Mutations in a minibinder against archaeal ribosomal protein eL18

The target is eL18, a protein of the large ribosomal subunit in archaea. Its binding site combines charged helical segments with strands and loops that expose hydrophobic side chains and backbone groups. All structures and binding effects described here are computed, and none has been measured.

Target sequence: MGVNEKDKREKLALEMKKAAVENDSRFWGDIAKRIRKSKDNLAEVNIGKISRFAATDDTVVVPGVVLGSGRIEEPVKVAALYFSKSARSKIEEAGGKAMTLEELMKENSKGTKVKIIG

Starting design, a 64-residue helical minibinder: MSEEERDAEIAELRARIFDLADENNYHLPPAFHGILVGGSPAAKRRLLRRVRRRIRRMRRRRAR

In silico complex, binder last:
Amino acid sequence: MGVNEKDKREKLALEMKKAAVENDSRFWGDIAKRIRKSKDNLAEVNIGKISRFAATDDTVVVPGVVLGSGRIEEPVKVAALYFSKSARSKIEEAGGKAMTLEELMKENSKGTKVKIIG
Amino acid sequence: MSEEERDAEIAELRARIFDLADENNYHLPPAFHGILVGGSPAAKRRLLRRVRRRIRRMRRRRAR
């Protein structure tokens, strides 16, 4: 019997918490908490909002889903739980990157110079 | 079904629901969040049907 999605999300949050302790990162610890609570409050962030808050080459974390409403014309690295197809496409067309939270944590274990939206 | 195939189905169903809502400017009520982030494939299939139905009702009102 496979592990259900709830268990996988909780495993991700646990792994993030462990990595946060190992790297002395309050940022990733806070994101792990948000991921565990997403069943009750999933952040929903449109690319238009990301464009307003982020500058060229910024890194942004959304503890939820990124949706494709609005415009984004500058390259921004965006890490989230989920992306709609339109959101991913628009981010990439602007020269940015749509990535997983795990991928970003591997690249930036301290979570320095990262903006949270949602 | 393998764990990888089940994981792929879950991800596909979740993506279909998000994409459908996004394409139609339909806001997913917070009540749906638990199914989206942790529900079984069966629960997600039922949610997809419900979202499709709500979008069809929304379209009919706009067309009148």

In the starting model, the binder's Phe18 and Val37 rest on a hydrophobic patch around target Leu42 and Tyr82, surrounded by hydrogen bonds and salt bridges. Mutations always refer to the binder, and each design is built from and compared with the best design so far, initially the starting one.

Mutating phenylalanine 18 to tyrosine and leucine 36 to methionine is predicted to destabilize the complex greatly, leaving no reliable binding mode. Phe18, in the first helix, sits against target Leu42, Val65 and Tyr82, while Leu36, in the second, only grazes the target. A hydroxyl may be costly to bury in that patch, but neither mutation is tested alone.

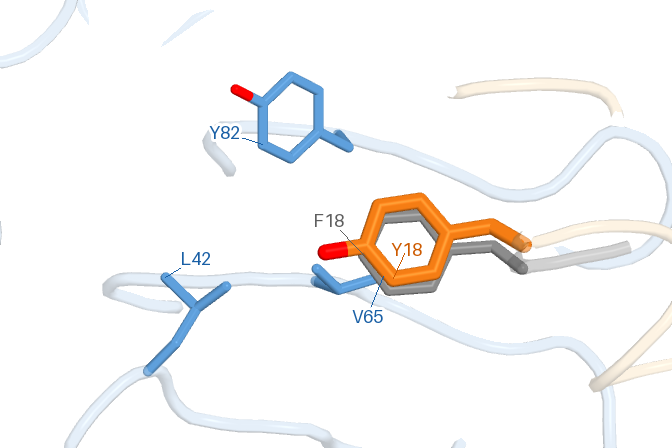
Phenylalanine 18 to tyrosine, with the old side chain in gray, the new in orange, and target Leu42, Val65 and Tyr82 in blue. Dashes in these pictures mark polar contacts in a single prediction; only those that persist from model to model count as bonds in the text.

Aspartate 22 to glutamate is predicted to weaken binding. Asp22, in the first helix, hydrogen bonds to target Ser84 and the Gly68 backbone while lying against Leu67. Glutamate keeps those bonds and reaches target Ser86, but loses the packing on Leu67 and Ser84, suggesting that the shorter side chain fits better.

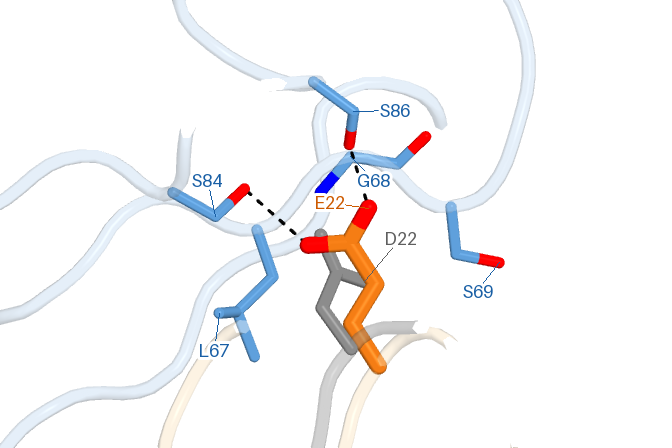
Aspartate 22 to glutamate, near target Leu67, Gly68, Ser84 and Ser86.

A design combining isoleucine 10 to alanine with histidine 33 to arginine is predicted to bind far more weakly, and cannot be placed with confidence. Ile10 touches target Glu5. His33, in the second helix, lies against target Lys39 and Leu42 and hydrogen bonds to Glu44 and the Leu42 backbone. Either lost packing or arginine's poor imitation of a compact ring could be responsible.

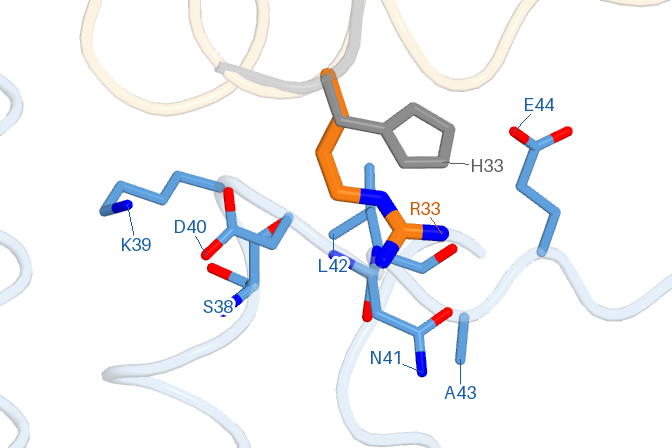
Histidine 33 to arginine, overlaid on the earlier pose, with target Lys39, Leu42 and Glu44.

Glutamate 3 to glutamine leaves predicted binding essentially unchanged, and is not kept. Glu3, near the binder's amino terminus, just brushes target Val3. Glutamine hydrogen bonds to that residue's backbone and touches target Gly2, but such peripheral contacts appear to add little.

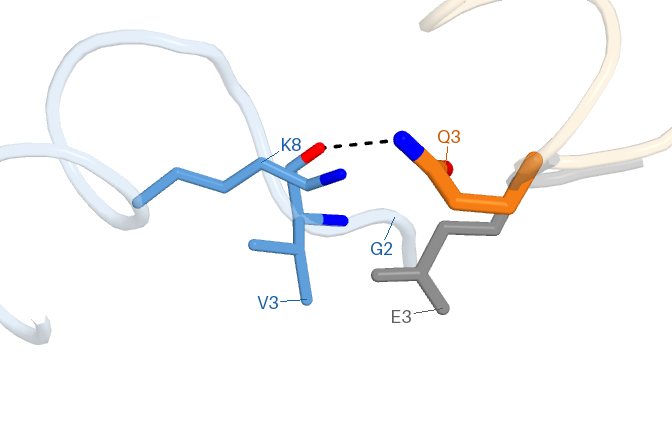
Glutamate 3 to glutamine, near target Gly2, Val3 and Lys8.

On its own, histidine 33 to phenylalanine is predicted to weaken binding severely, with no dependable pose. Phenylalanine supplies a ring but lacks the nitrogens that let histidine bond to target Glu44 and the Leu42 backbone, which may explain the loss.

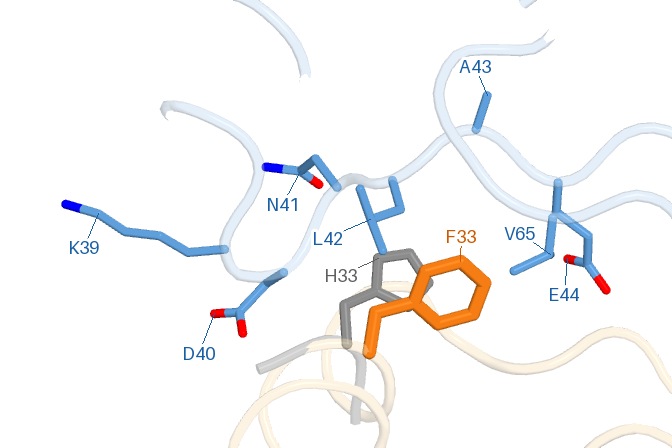
Histidine 33 to phenylalanine, beside target Lys39, Leu42 and Glu44.

Leucine 28 to glutamine is predicted to destabilize the complex greatly, and the binder's placement becomes uncertain. Leu28, in the loop after the first helix, makes only glancing contact with target Glu44, too little to explain the result. It may instead support the binder's own fold.

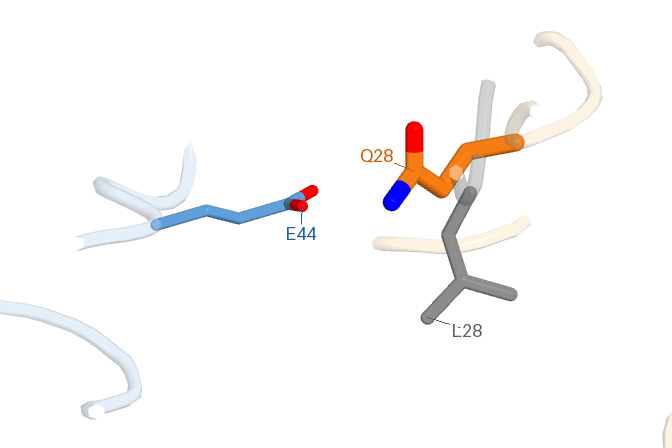
Leucine 28 to glutamine, overlaid on the earlier pose, near target Glu44.

With aspartate 19 to asparagine and aspartate 22 to arginine, the binder is predicted to bind much more weakly and has no convincing pose. Asp19 hydrogen bonds to the backbone of target Lys85, next to Asp22's partner Ser84. Carboxylates are good acceptors for backbone amides and hydroxyls, and this design removes both, so their contributions cannot be separated.

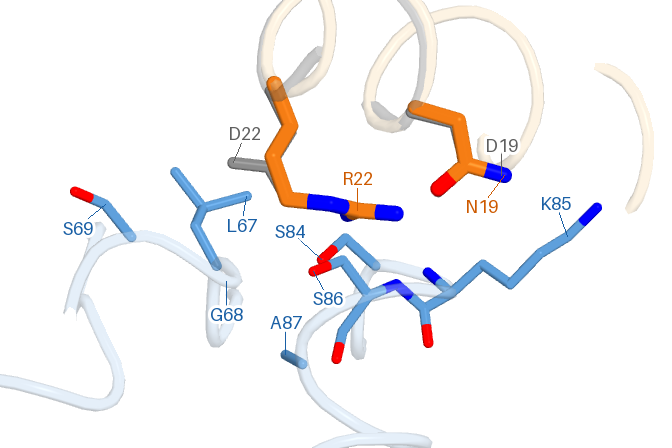
Aspartate 19 to asparagine and aspartate 22 to arginine, overlaid on the earlier pose, with target Gly68, Ser84 and Lys85.

Together, histidine 27 to tyrosine, valine 37 to arginine and lysine 44 to tyrosine are predicted to weaken binding drastically, giving no trustworthy complex. His27 skims target Glu44, and the binder's Lys44 pairs with target Glu5. Val37 nestles among target Arg9, Ser38, Lys39, Leu42 and Tyr82, where a long cation would plausibly be crowded and repelled, though it is not tested separately.

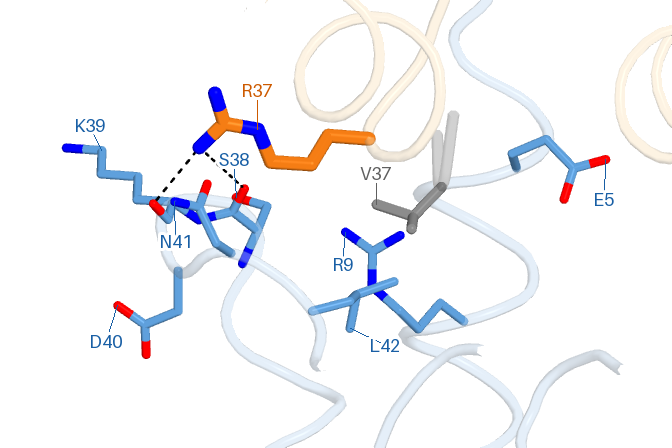
Valine 37 to arginine, among target Arg9, Ser38, Lys39 and Leu42.

Arginine 14 to isoleucine is predicted to destabilize the complex severely, and no clear pose emerges. Arg14, in the first helix, forms a salt bridge with target Glu5 and lies against Tyr82. A short, branched hydrocarbon has neither its charge nor its reach.

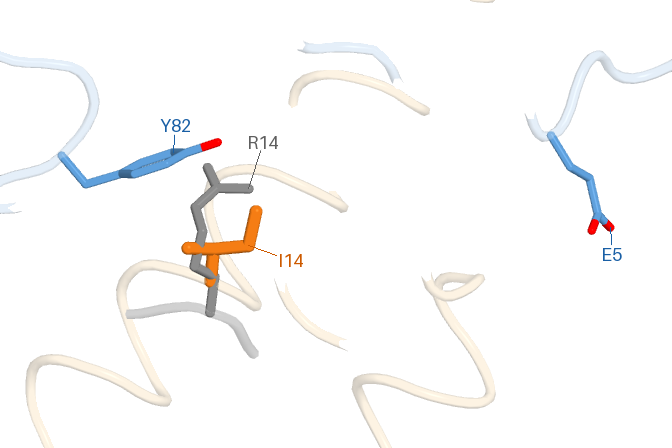
Arginine 14 to isoleucine, with target Glu5 and Tyr82.

The combination of isoleucine 10 to valine, proline 30 to arginine and isoleucine 35 to valine is predicted to strengthen binding, and becomes the best design so far. Val10 still touches target Glu5, while Val35 gives up a faint contact with it. Pro30, in the second helix, has no consistent partner, whereas arginine reaches target Asn41 with a hydrogen bond. That bond may help, but the gain belongs to the set.

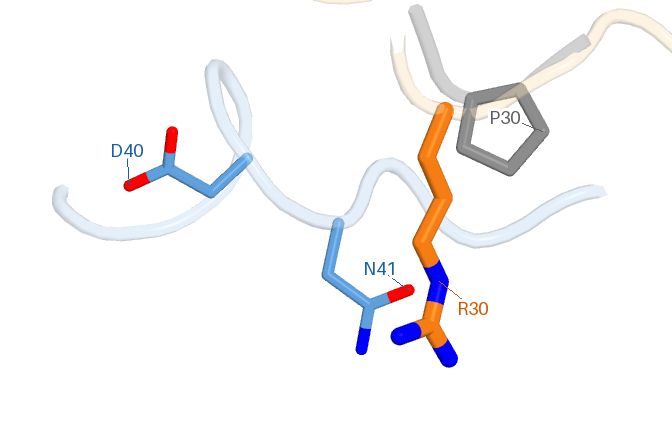
Proline 30 to arginine, near target Asp40 and Asn41.

Serine 40 to histidine makes no appreciable difference to predicted binding, and is not retained. Neither side chain at this loop position contacts the target consistently.

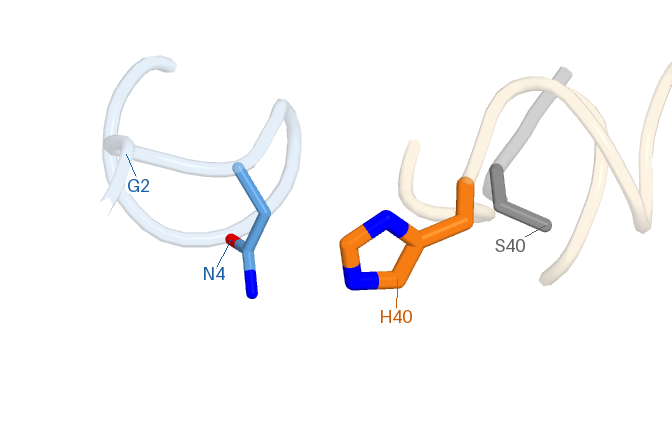
Serine 40 to histidine, with target Gly2 and Asn4.

For arginine 14 to serine, the design is predicted to bind far more weakly, with its position unresolved. Serine, like isoleucine, cannot form the salt bridge to target Glu5 and is probably too short to cover Tyr82. Polarity alone appears insufficient here.

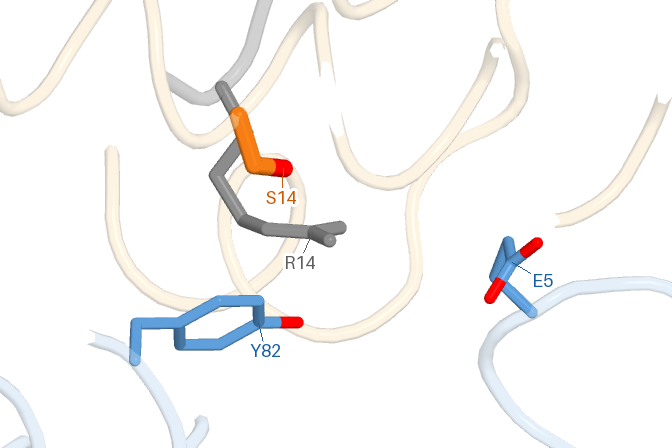
Arginine 14 to serine, with target Glu5 and Tyr82.

Aspartate 19 to serine, histidine 33 to phenylalanine and leucine 36 to isoleucine are jointly predicted to weaken binding greatly, without a credible pose. They remove the carboxylate that bonds to the target's Lys85 backbone and the imidazole that bonds to its Leu42 backbone. Phe33 alone is already damaging in the starting design, so little can be inferred about the other mutations.

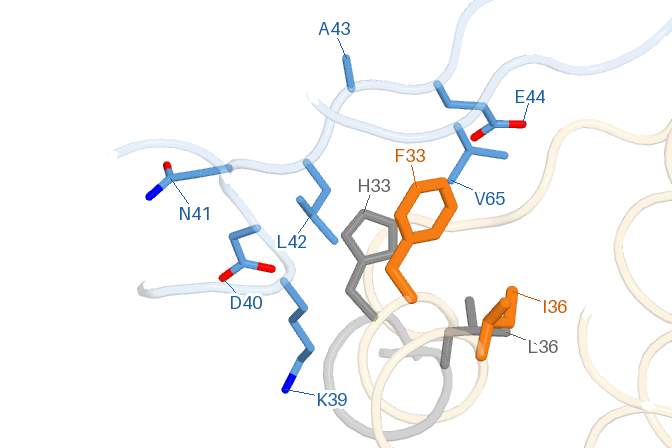
Histidine 33 to phenylalanine and leucine 36 to isoleucine, with target Lys39, Asn41, Leu42 and Glu44.

Alanine 15 to glutamine is predicted to stabilize the complex, and is carried forward. Alanine, in the first helix, makes no lasting contact, but the longer glutamine hydrogen bonds to the backbone of target Phe83. This probably accounts for the gain, although the binder's Arg30 also settles against target Asp40 and its Gly38 loses a backbone bond to target Glu5.

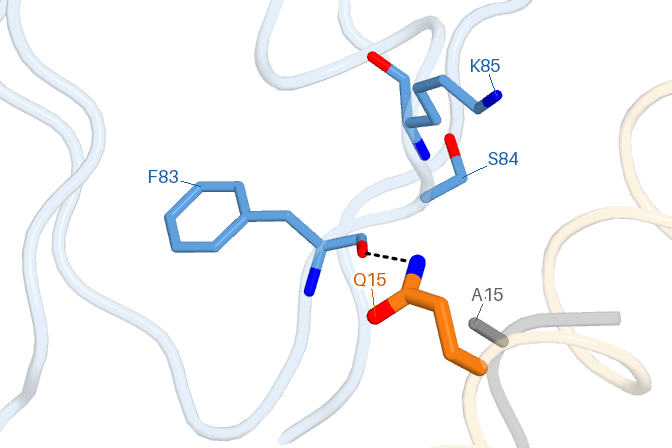
Alanine 15 to glutamine, beside target Phe83, Ser84 and Lys85.

A design carrying phenylalanine 18 to methionine, histidine 33 to phenylalanine and serine 40 to aspartate is predicted to bind more weakly. The pose shifts: Met18 leaves target Leu42 and Val65 for Leu67, Phe83 and Ser84, while staying on Tyr82. Phe33 lies against target Leu42, Ala43, Glu44 and Val65 without histidine's backbone bond, and Asp40 of the binder has no steady partner. The rearrangement may partly accommodate Phe33, since the predicted loss is smaller than with that mutation alone.

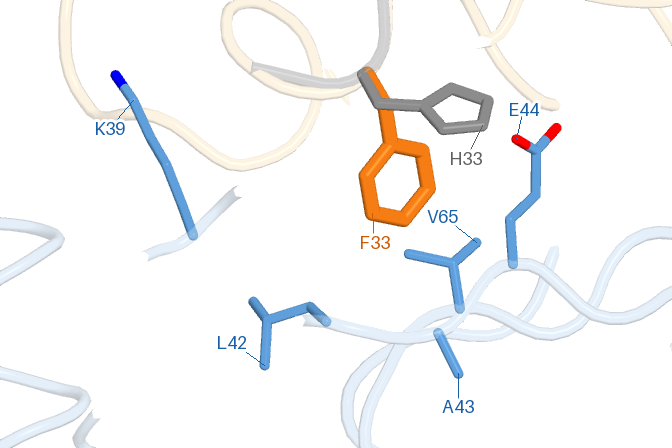
Histidine 33 to phenylalanine, with the old binder overlaid on the new pose, near target Leu42, Glu44 and Val65.

Mutating glutamate 9 to leucine and lysine 44 to leucine is predicted to strengthen binding, giving a new best design so far. Neither position, in the first and third helices respectively, holds a target contact before or after, as Lys44's initial salt bridge has already lapsed. Elsewhere, the binder's Asp7 approaches the like-charged target Glu5, and Arg30 stops packing on target Asn41. These contacts do not explain the gain, which might arise within the binder's helices.

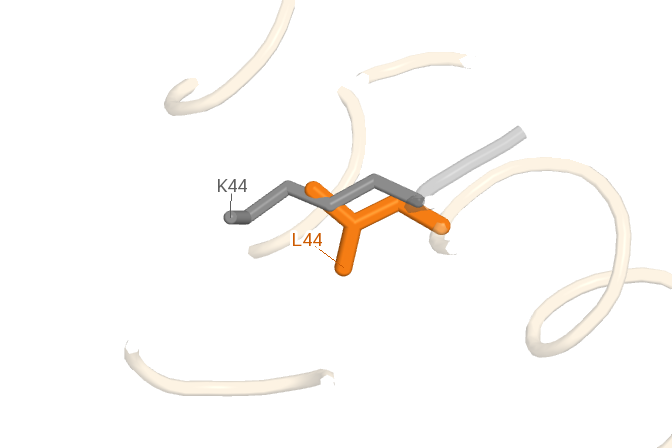
Lysine 44 to leucine, with no target residue close enough to be drawn.

Histidine 33 to tyrosine is predicted to destabilize the complex substantially. Tyrosine hydrogen bonds to target Glu44 and touches Val65, but abandons histidine's contacts with Lys39, Asn41 and Leu42, including the backbone bond. The binder's Phe18 also loses target Leu42, and Val10 loses target Glu5, suggesting that the larger ring disturbs neighboring packing.

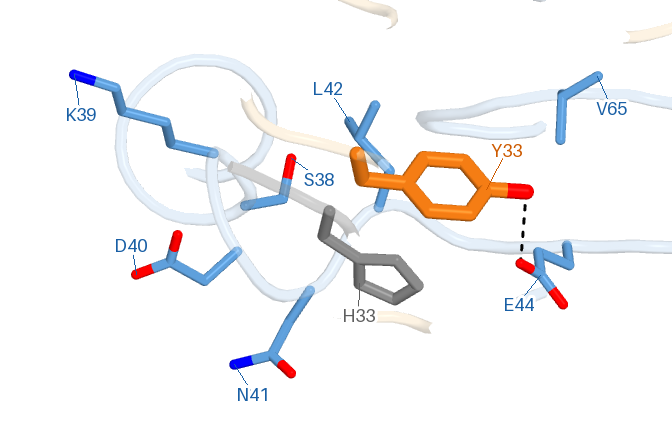
Histidine 33 to tyrosine, among target Lys39, Asn41, Leu42, Glu44 and Val65.

Pairing phenylalanine 18 to tyrosine with histidine 33 to methionine is predicted to weaken binding sharply, leaving the pose undetermined. Both original residues press on target Leu42. Tyrosine brings a hydroxyl to the hydrophobic patch, and methionine cannot donate histidine's hydrogen bond, so either could be at fault.

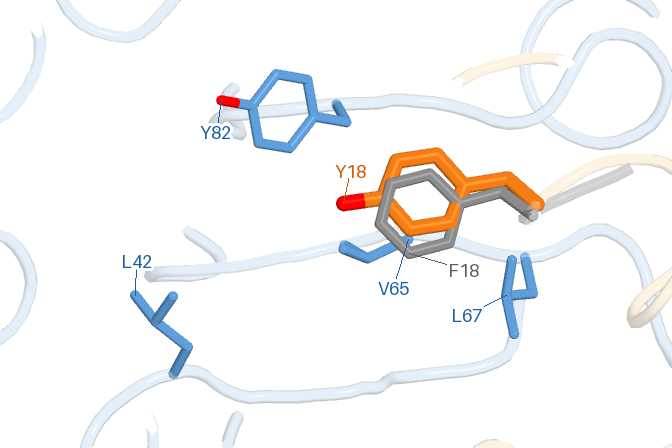
Phenylalanine 18 to tyrosine, with target Leu42, Val65, Leu67 and Tyr82.

Glutamate 3 to proline has no discernible effect on predicted binding, and is not adopted. Glutamate has no stable contact at this stage, and proline merely touches target Gly2, consistent with a tolerant position at the helix tip.

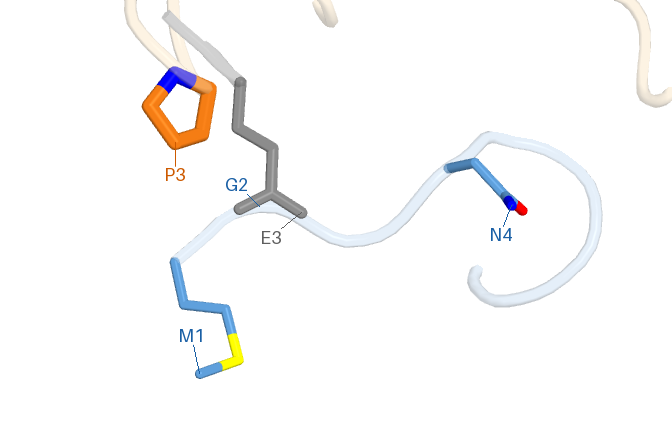
Glutamate 3 to proline, near target Met1, Gly2 and Asn4.

The best design overall carries Leu9, Val10, Gln15, Arg30, Val35 and Leu44. It is predicted to bind far more tightly than the starting design, with a confidently modelled interface, although Arg30 keeps no steady target contact in this model.

Final design: MSEEERDALVAELRQRIFDLADENNYHLPRAFHGVLVGGSPAALRRLLRRVRRRIRRMRRRRAR

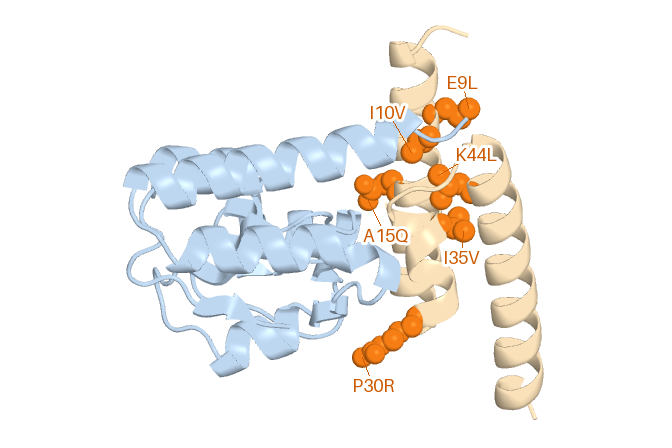
The final complex, with the target in pale blue, the binder in pale orange and side chains that differ from the start as orange spheres.

The predictions favor a binder that covers the target's Leu42, Val65 and Tyr82 patch with nonpolar side chains, here Phe18 and Val37, and anchors its rim with well-sized polar groups. These are arginine at 14 for target Glu5 and Tyr82, histidine at 33 for the target's Leu42 backbone, glutamine at 15 for its Phe83 backbone, and aspartate at 22 for its Gly68 and Ser84. Asp19, bonded to the target's Lys85 backbone, also seems worth keeping, though the evidence for positions 18, 19 and 37 comes only from combined mutations. The predictions disfavor short, uncharged residues at 14, larger rings at 33, a longer acid at 22 and glutamine in place of Leu28, while positions 3 and 40 tolerate the single substitutions tried.